# Nanobody variants against ribosomal protein bS6

The target is small ribosomal subunit protein bS6 from a Candidatus Saccharibacteria bacterium.

Target sequence: MRNYEIAVVLHPDLEIDLAATLEKIENIITKNGGKINKKDNWGKRKLAYKINKQDWGIYVFYEVSIDGVKVNKINQTLRITEEVMRYLIVSLENIRYINKPQKKSTTKPKASKEVKETKEGDKE

Starting nanobody, numbered sequentially along the chain: QVQLVESGGALVQPGGSLRLSCAASGFTFPIFFVRWYRQAPGKEREWVAGMSVESGATSYEDSVKGRFTISRDDARNTVYLQMNSLKPEDTAVYYCNVLSDRVYWGQGTQVTVSS

Folding the sequences together gives this model.
């Protein structure tokens, strides 16, 4: 079991029945043996820069404990989940390495839609 | 070599203001979120404020809404936390947090609100 943070940005129209959508997202985590330790729900937020042509997005963050071999399945499932405009899965285990000079990262963060998000994040 | 360096922590009287800074450098991967956390003695670290870099969306913990403002200077790659109307319960070490290719934490800056 390792600790991860999962961030999701959901389509704003889902605010009407957000509880059902969050249950769907949380079931993706729990059905793969994940334990949700913390949930931070920012709610529906006005966007200064559009995501998927939307002016609003619903932001939710989870801290989870998951067997590392199951993370790829969660990633694959989130990637095809229509409700999710963006997601990010990041390991929390290596925080102390941030302050040490290390070899360049040879891989992207553990699987997400963030490739599109990262290219869009710096533009206005 | 990624660095997050907080500054601006100080001793201040109740009702006062401080501006915390978090200078981010050395990132070769996009920054997705910038966040502020705090930890008071004997307590767990708690989220205070956050901003999505892609969208500019901001959010705040209920106890600081209307008093604290998160902002970012893209040209200088620096994040700020403007803290107004400070209360003794705001006393904590404040940490800058960045979500990029992984989670990055700063070393923290001490804020003390005392008469």

All structures and binding outcomes here are predictions from modeled complexes, with nothing measured.

## 1. Tyr104Lys

The Tyr104Lys variant is predicted to bind about as tightly as the starting design, which remains the current lead. Neither side chain at this CDR3 position holds a steady contact, probably explaining the indifference. The pose shifts, and binder Leu99 picks up target Glu5.

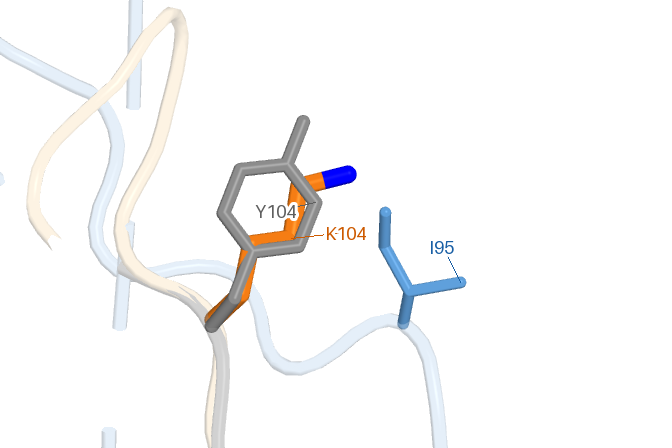
Tyr104Lys near target Ile95, with the old binder laid onto the new pose, the old side chain gray, the new one orange and target residues blue. Throughout, dashed lines are the polar contacts of just the one model drawn; the text goes by what most predictions agree on, which may be fewer bonds.

## 2. Glu54His

Relative to the current lead, Glu54His seems to strongly disfavor complex formation in the model. In CDR2, Glu54 packs against target Ile51 and forms a salt bridge with target Arg86. Histidine lacks the negative charge for that pairing, which may be why the variant finds no reliable pose.

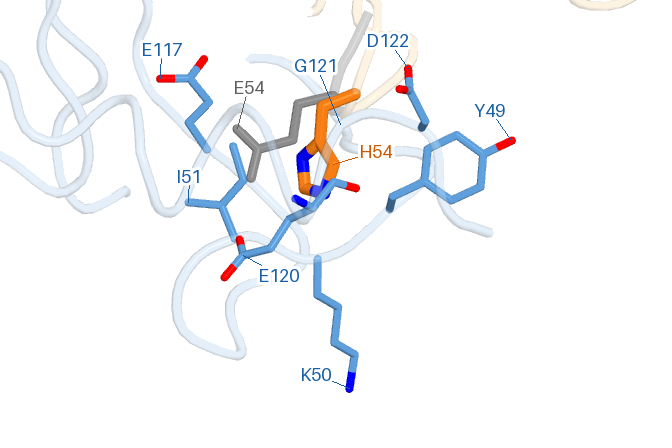
Glu54His laid onto the earlier pose, with target Tyr49, Lys50 and Ile51.

## 3. Ser59Tyr

Predicted affinity after Ser59Tyr stands far below that of the current lead. The small CDR2 serine rests against target Trp42, and with tyrosine the complex cannot be modeled confidently. A second aromatic ring may simply not fit there.

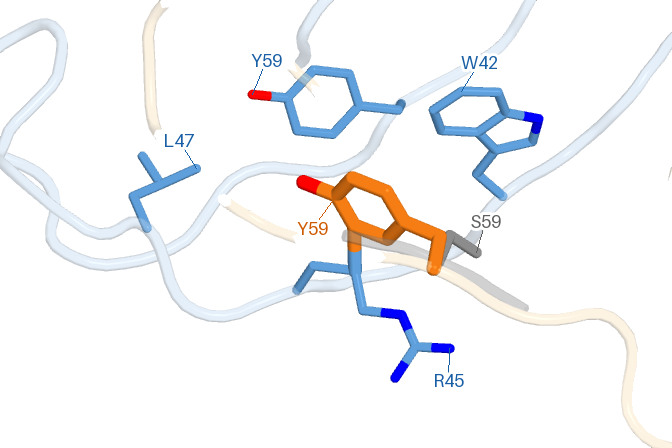
Ser59Tyr with target Trp42, Arg45, Leu47 and Tyr59.

## 4. Glu54Phe

Computationally, the binder carrying Glu54Phe compares very unfavorably with the current lead. Phenylalanine could in principle pack on target Ile51, but it cannot replace the salt bridge to Arg86, and no dependable pose emerges. Both rings tried here fare alike, suggesting a need for the carboxylate, a slimmer shape or both.

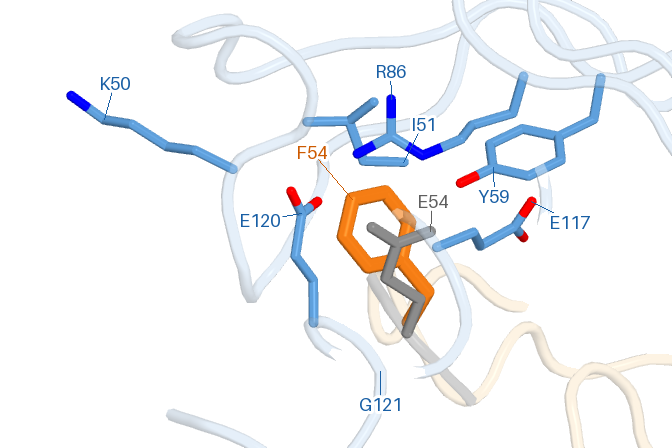
Glu54Phe laid onto the earlier pose, with target Ile51, Tyr59 and Arg86.

## 5. Phe32Leu and Ser55Asn

The variant with Phe32Leu and Ser55Asn is predicted to bind far less tightly than the current lead. In CDR1, Phe32 packs on target Leu88 and Thr118. In CDR2, Ser55 nestles against target Leu47 and Ile51, hydrogen-bonds to Tyr59, and makes backbone hydrogen bonds with Ala48 and Tyr49. Asparagine could disturb that close fit, or leucine could cover Leu88 poorly. The variant has no credible pose, and either substitution may be responsible.

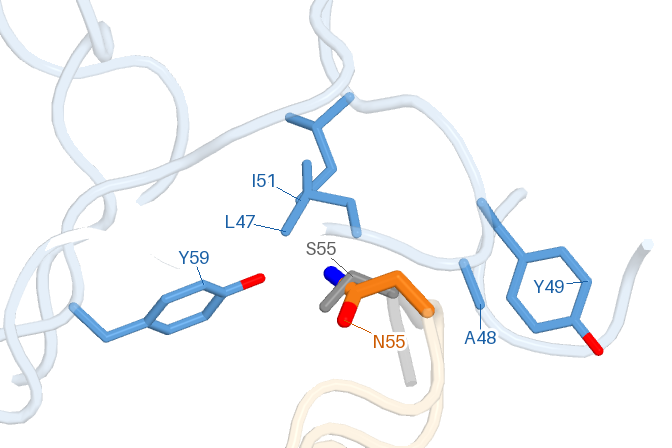
Ser55Asn laid onto the earlier pose, with target Leu47, Ala48, Tyr49, Ile51 and Tyr59.

## 6. Arg102Leu

Relative to the current lead, Arg102Leu appears to favor complex formation in the model, and it is carried forward. Arg102, in CDR3, only grazes target Val90, Ser91 and Asn94, whereas leucine packs against target Arg96. The pose shifts: binder Val103 gains backbone hydrogen bonding with Arg96, Tyr104 packs on that same arginine, and framework Leu4 reaches target Ile98. Removing a positive charge plausibly lets CDR3 settle beside Arg96.

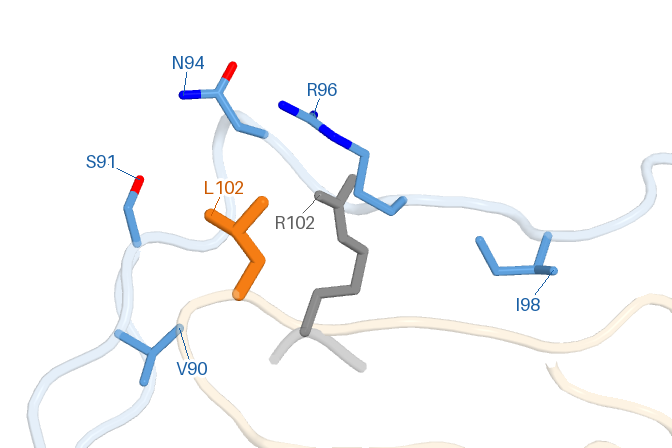
Arg102Leu with target Val90, Ser91, Asn94, Arg96 and Ile98.

## 7. Phe32Tyr and Ser52Ala

Predicted affinity after Phe32Tyr and Ser52Ala stands above that of the current lead, so both are kept. Tyr32 packs on target Leu88 as phenylalanine did, and Ala52 in CDR2 keeps the serine's contact with target Tyr59. Binder Trp105 loses its packing on target Ile95. A methyl group may suit the Tyr59 ring better than a hydroxyl, but the contacts neither explain the gain nor assign it to one substitution.

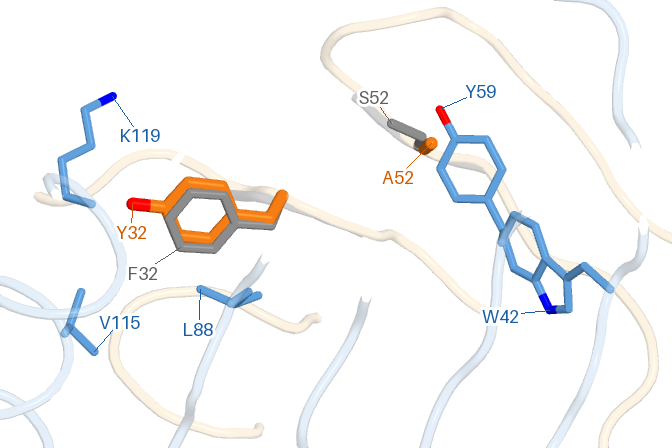
Phe32Tyr and Ser52Ala, the old binder laid onto the new pose, with target Trp42, Tyr59 and Leu88.

## 8. Gly50Lys

In the computed complex, the binder carrying Gly50Lys fares much worse than the current lead. The CDR2 glycine hardly meets target Trp42, while lysine packs on it and forms a salt bridge with target Asp40. Binder Ala52 also gains Trp42, and Ala57 and Thr58 engage target Arg45, but Ser55 loses target Ile51. The added bulk may push CDR2 out of its preferred seat, at a cost the salt bridge does not repay.

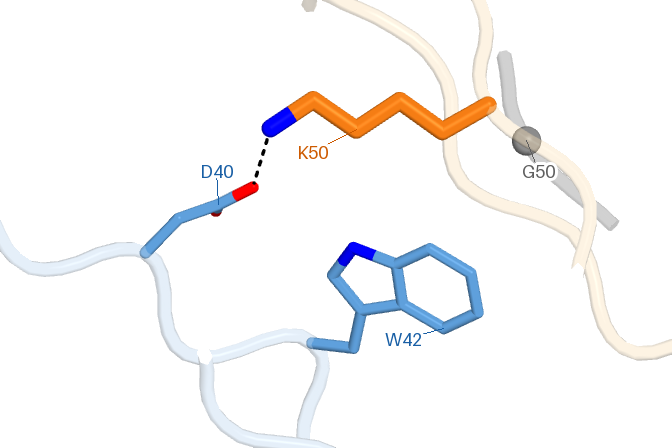
Gly50Lys with target Asp40 and Trp42.

## 9. Pro30Ala and Leu99Ile

The variant with Pro30Ala and Leu99Ile is expected to bind much more weakly than the current lead. Pro30, in CDR1, only brushes target Lys119, and alanine has no steady partner. In CDR3, Leu99 packs on target Leu88 and Val90, while isoleucine keeps Val90 and trades Leu88 for Glu5 and Phe61.

The pose shifts and binder Val103 gains Val90, but Leu4, Phe33 and Glu54 lose their packing on target Ile98, Trp42 and Ile51, respectively. Either the differently branched side chain or a CDR1 loosened by losing proline could be the cause.

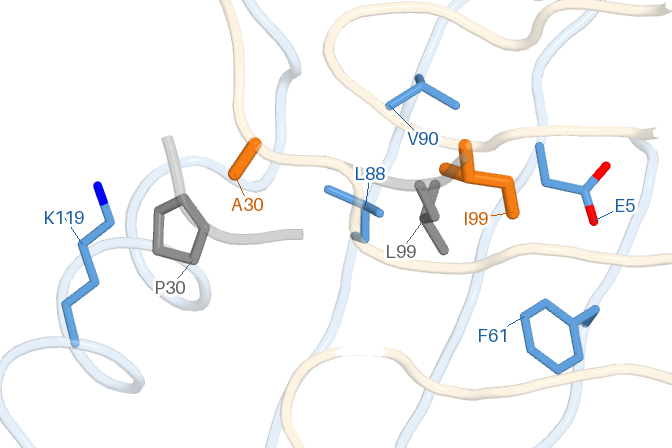
Leu99Ile and Pro30Ala with target Glu5, Phe61, Leu88, Val90 and Lys119.

## 10. Ala57Val

Relative to the current lead, Ala57Val seems to disfavor the modeled complex. The CDR2 alanine packs on target Tyr59, and valine adds Trp42, Arg45 and Leu47. With no contact lost, the reason is unclear, though the extra neighbors may reflect crowding.

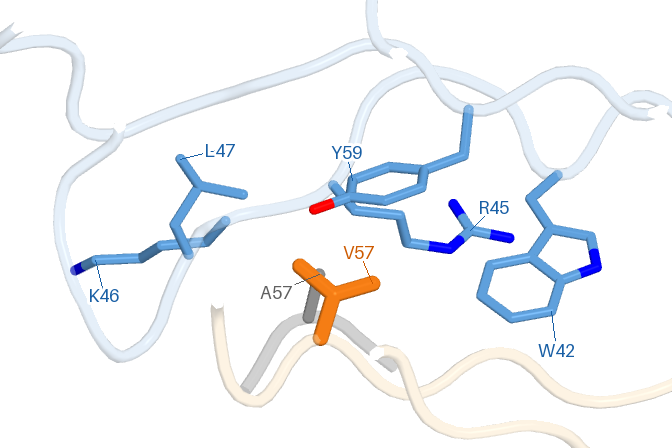
Ala57Val with target Trp42, Arg45, Leu47 and Tyr59.

## 11. Gly50Val

Computed affinity after Gly50Val falls below that of the current lead. Valine packs on target Trp42, which glycine only skims, but binder Phe33 loses its own contact with that ring. New contacts from binder Val2, Leu4 and Thr58 to target Ile98, Asn99 and Arg45, respectively, do not compensate. As with lysine, a side chain here seems to intrude on the fit around Trp42.

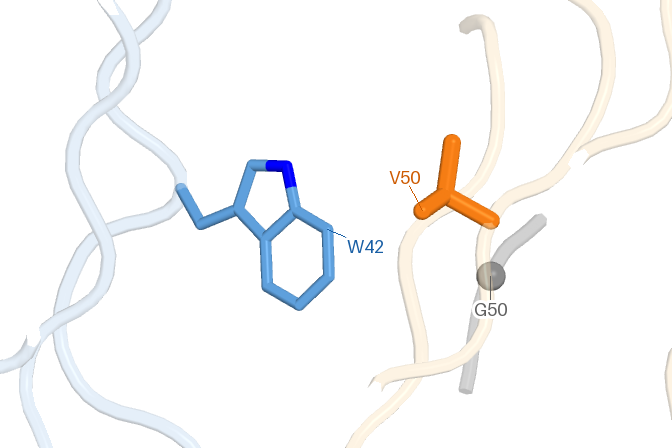
Gly50Val with target Trp42.

## 12. Gly50Asp and Ser55Asp

Computationally, the binder carrying Gly50Asp and Ser55Asp compares very poorly with the current lead. No trustworthy pose is found. One carboxylate replaces the glycine beside target Trp42, and the other replaces the hydrogen-bonding serine against target Leu47 and Ile51. Burying charge at either site could be costly, but their effects cannot be separated.

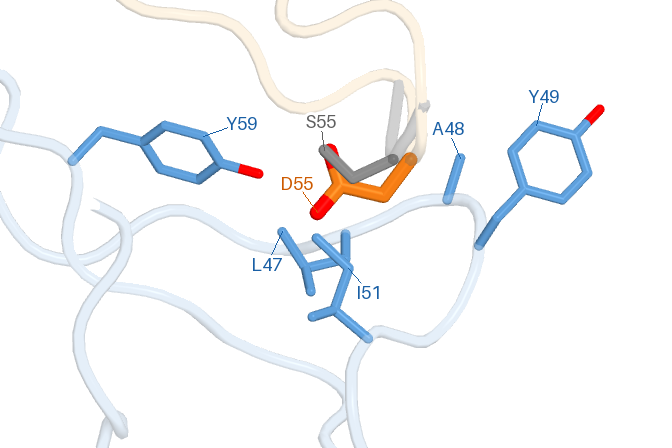
Ser55Asp laid onto the earlier pose, with target Leu47, Ala48, Tyr49, Ile51 and Tyr59.

## 13. Phe29Tyr and Asp101Glu

The variant with Phe29Tyr and Asp101Glu is predicted to bind more tightly than the current lead, and replaces it. Neither ring at CDR1 position 29 holds a steady target contact at this stage. In CDR3, Asp101 packs on target Val115, while glutamate only lightly touches Val90 and Glu117. These contacts do not account for the improvement, and neither substitution can be credited alone.

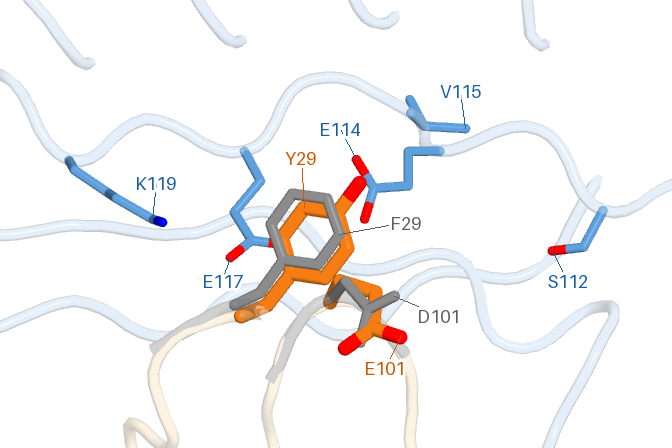
Asp101Glu and Phe29Tyr with target Glu114, Val115, Glu117 and Lys119.

## 14. Ser55Thr and Leu102Tyr

Relative to the current lead, Ser55Thr with Leu102Tyr seems to leave modeled complex formation unaffected, and the lead stays. Threonine preserves the serine's packing and hydrogen bonds, probably because it keeps a hydroxyl close to the backbone. Tyr102 still packs on target Arg96, adds Asn94, and hydrogen-bonds to Arg96 and Glu114. Those additions bring the pair no net benefit.

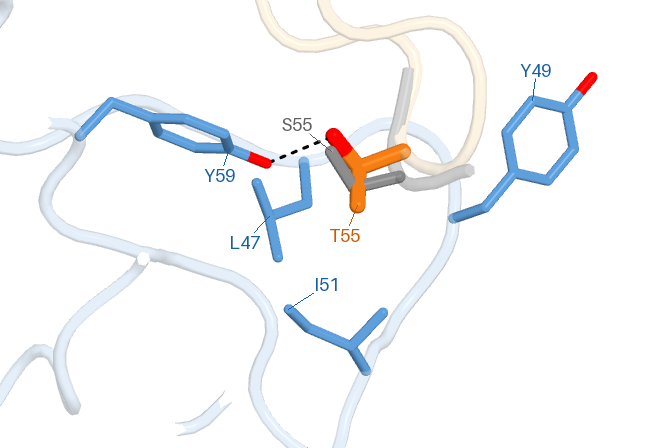
Ser55Thr with target Leu47, Tyr49, Ile51 and Tyr59.

## 15. Tyr32Arg and Glu101His

Predicted affinity after Tyr32Arg and Glu101His is level with that of the current lead, which is retained. Arg32 keeps the packing on target Leu88 and adds salt bridges to Glu120 and Asp122 near the target's C-terminus. His101 exchanges the glutamate's light contacts for packing and a backbone hydrogen bond with target Thr118. The pose shifts, and binder Phe33 and Leu99 lose target Trp42 and Val90, respectively. Gains on a probably flexible tail may be offset by these hydrophobic losses.

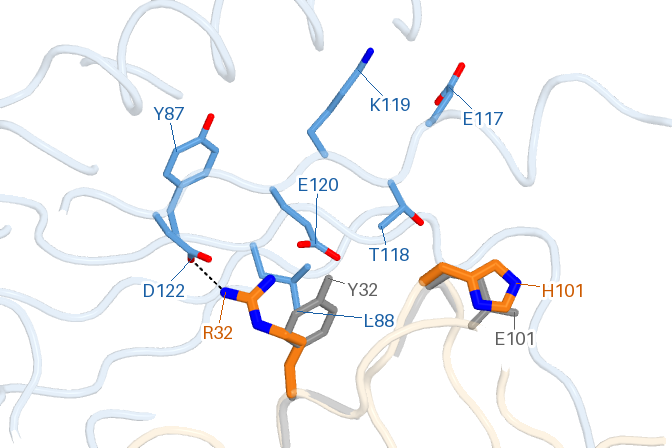
Tyr32Arg and Glu101His with target Leu88, Thr118, Glu120 and Asp122.

## 16. Glu101Gln and Tyr104Trp

In the model, the binder carrying Glu101Gln and Tyr104Trp compares unfavorably with the current lead. The pose shifts, and Gln101 packs on target Lys116 in place of the glutamate's glancing contacts. Tyr104 packs on target Arg96 and Ile98, whereas tryptophan keeps only Ile98. Position 104 has gained partners since the first variant, so its shape may now matter, although the lost charge at 101 could also contribute.

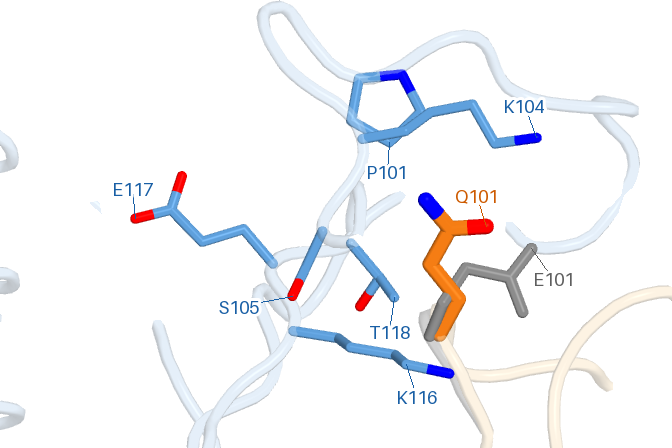
Glu101Gln, the old binder laid onto the new pose, with target Lys116, Glu117 and Thr118.

## What the predictions favor for bS6

The best design overall is variant 13, which carries Phe29Tyr, Phe32Tyr, Ser52Ala, Asp101Glu and Arg102Leu. Its interface is modeled confidently, and it is predicted to bind far better than the start.

Final nanobody: QVQLVESGGALVQPGGSLRLSCAASGFTYPIYFVRWYRQAPGKEREWVAGMAVESGATSYEDSVKGRFTISRDDARNTVYLQMNSLKPEDTAVYYCNVLSELVYWGQGTQVTVSS

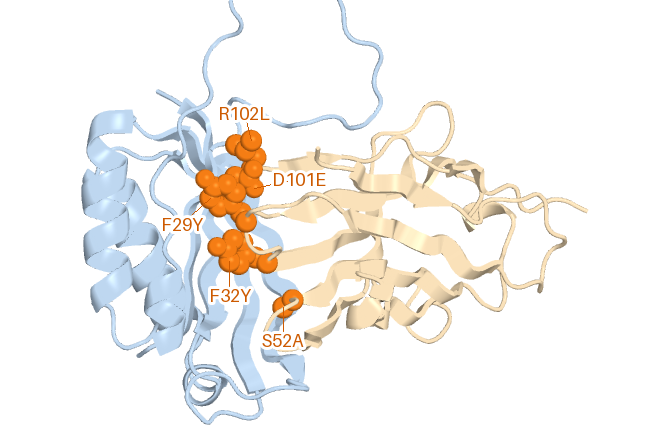
The whole final complex, target pale blue and binder pale orange, with side chains that differ from the start as orange spheres.

The predictions favor hydrophobic coverage of the target's strands. Binder Phe33 packs on target Ala7, Trp42, Tyr59, Phe61 and Leu88, supported by Trp47 on Trp42, Tyr32 on Leu88, and Leu99 on Leu88 and Val90. Salt bridges join binder Arg35 to target Glu5 and binder Glu54 to target Arg86. Of these binder residues, Phe33, Arg35 and Trp47 are never varied, so their importance is inferred from contacts alone.

In CDR2, the models prefer glutamate at 54 and otherwise small residues: glycine at 50, alanine at 52 and 57, serine at 59, and serine or threonine at 55 against the target's Leu47–Ile51 loop.

In CDR3, they favor an uncharged residue at 102, leucine or possibly tyrosine, against target Arg96. Binder Tyr104 packs on target Arg96 and Ile98, while Val103 and framework Trp105 pair their backbones with this stretch.

The predictions argue against rings at 54, added bulk at 50, 57 or 59, and treating a new salt bridge or extra packing as a gain in itself.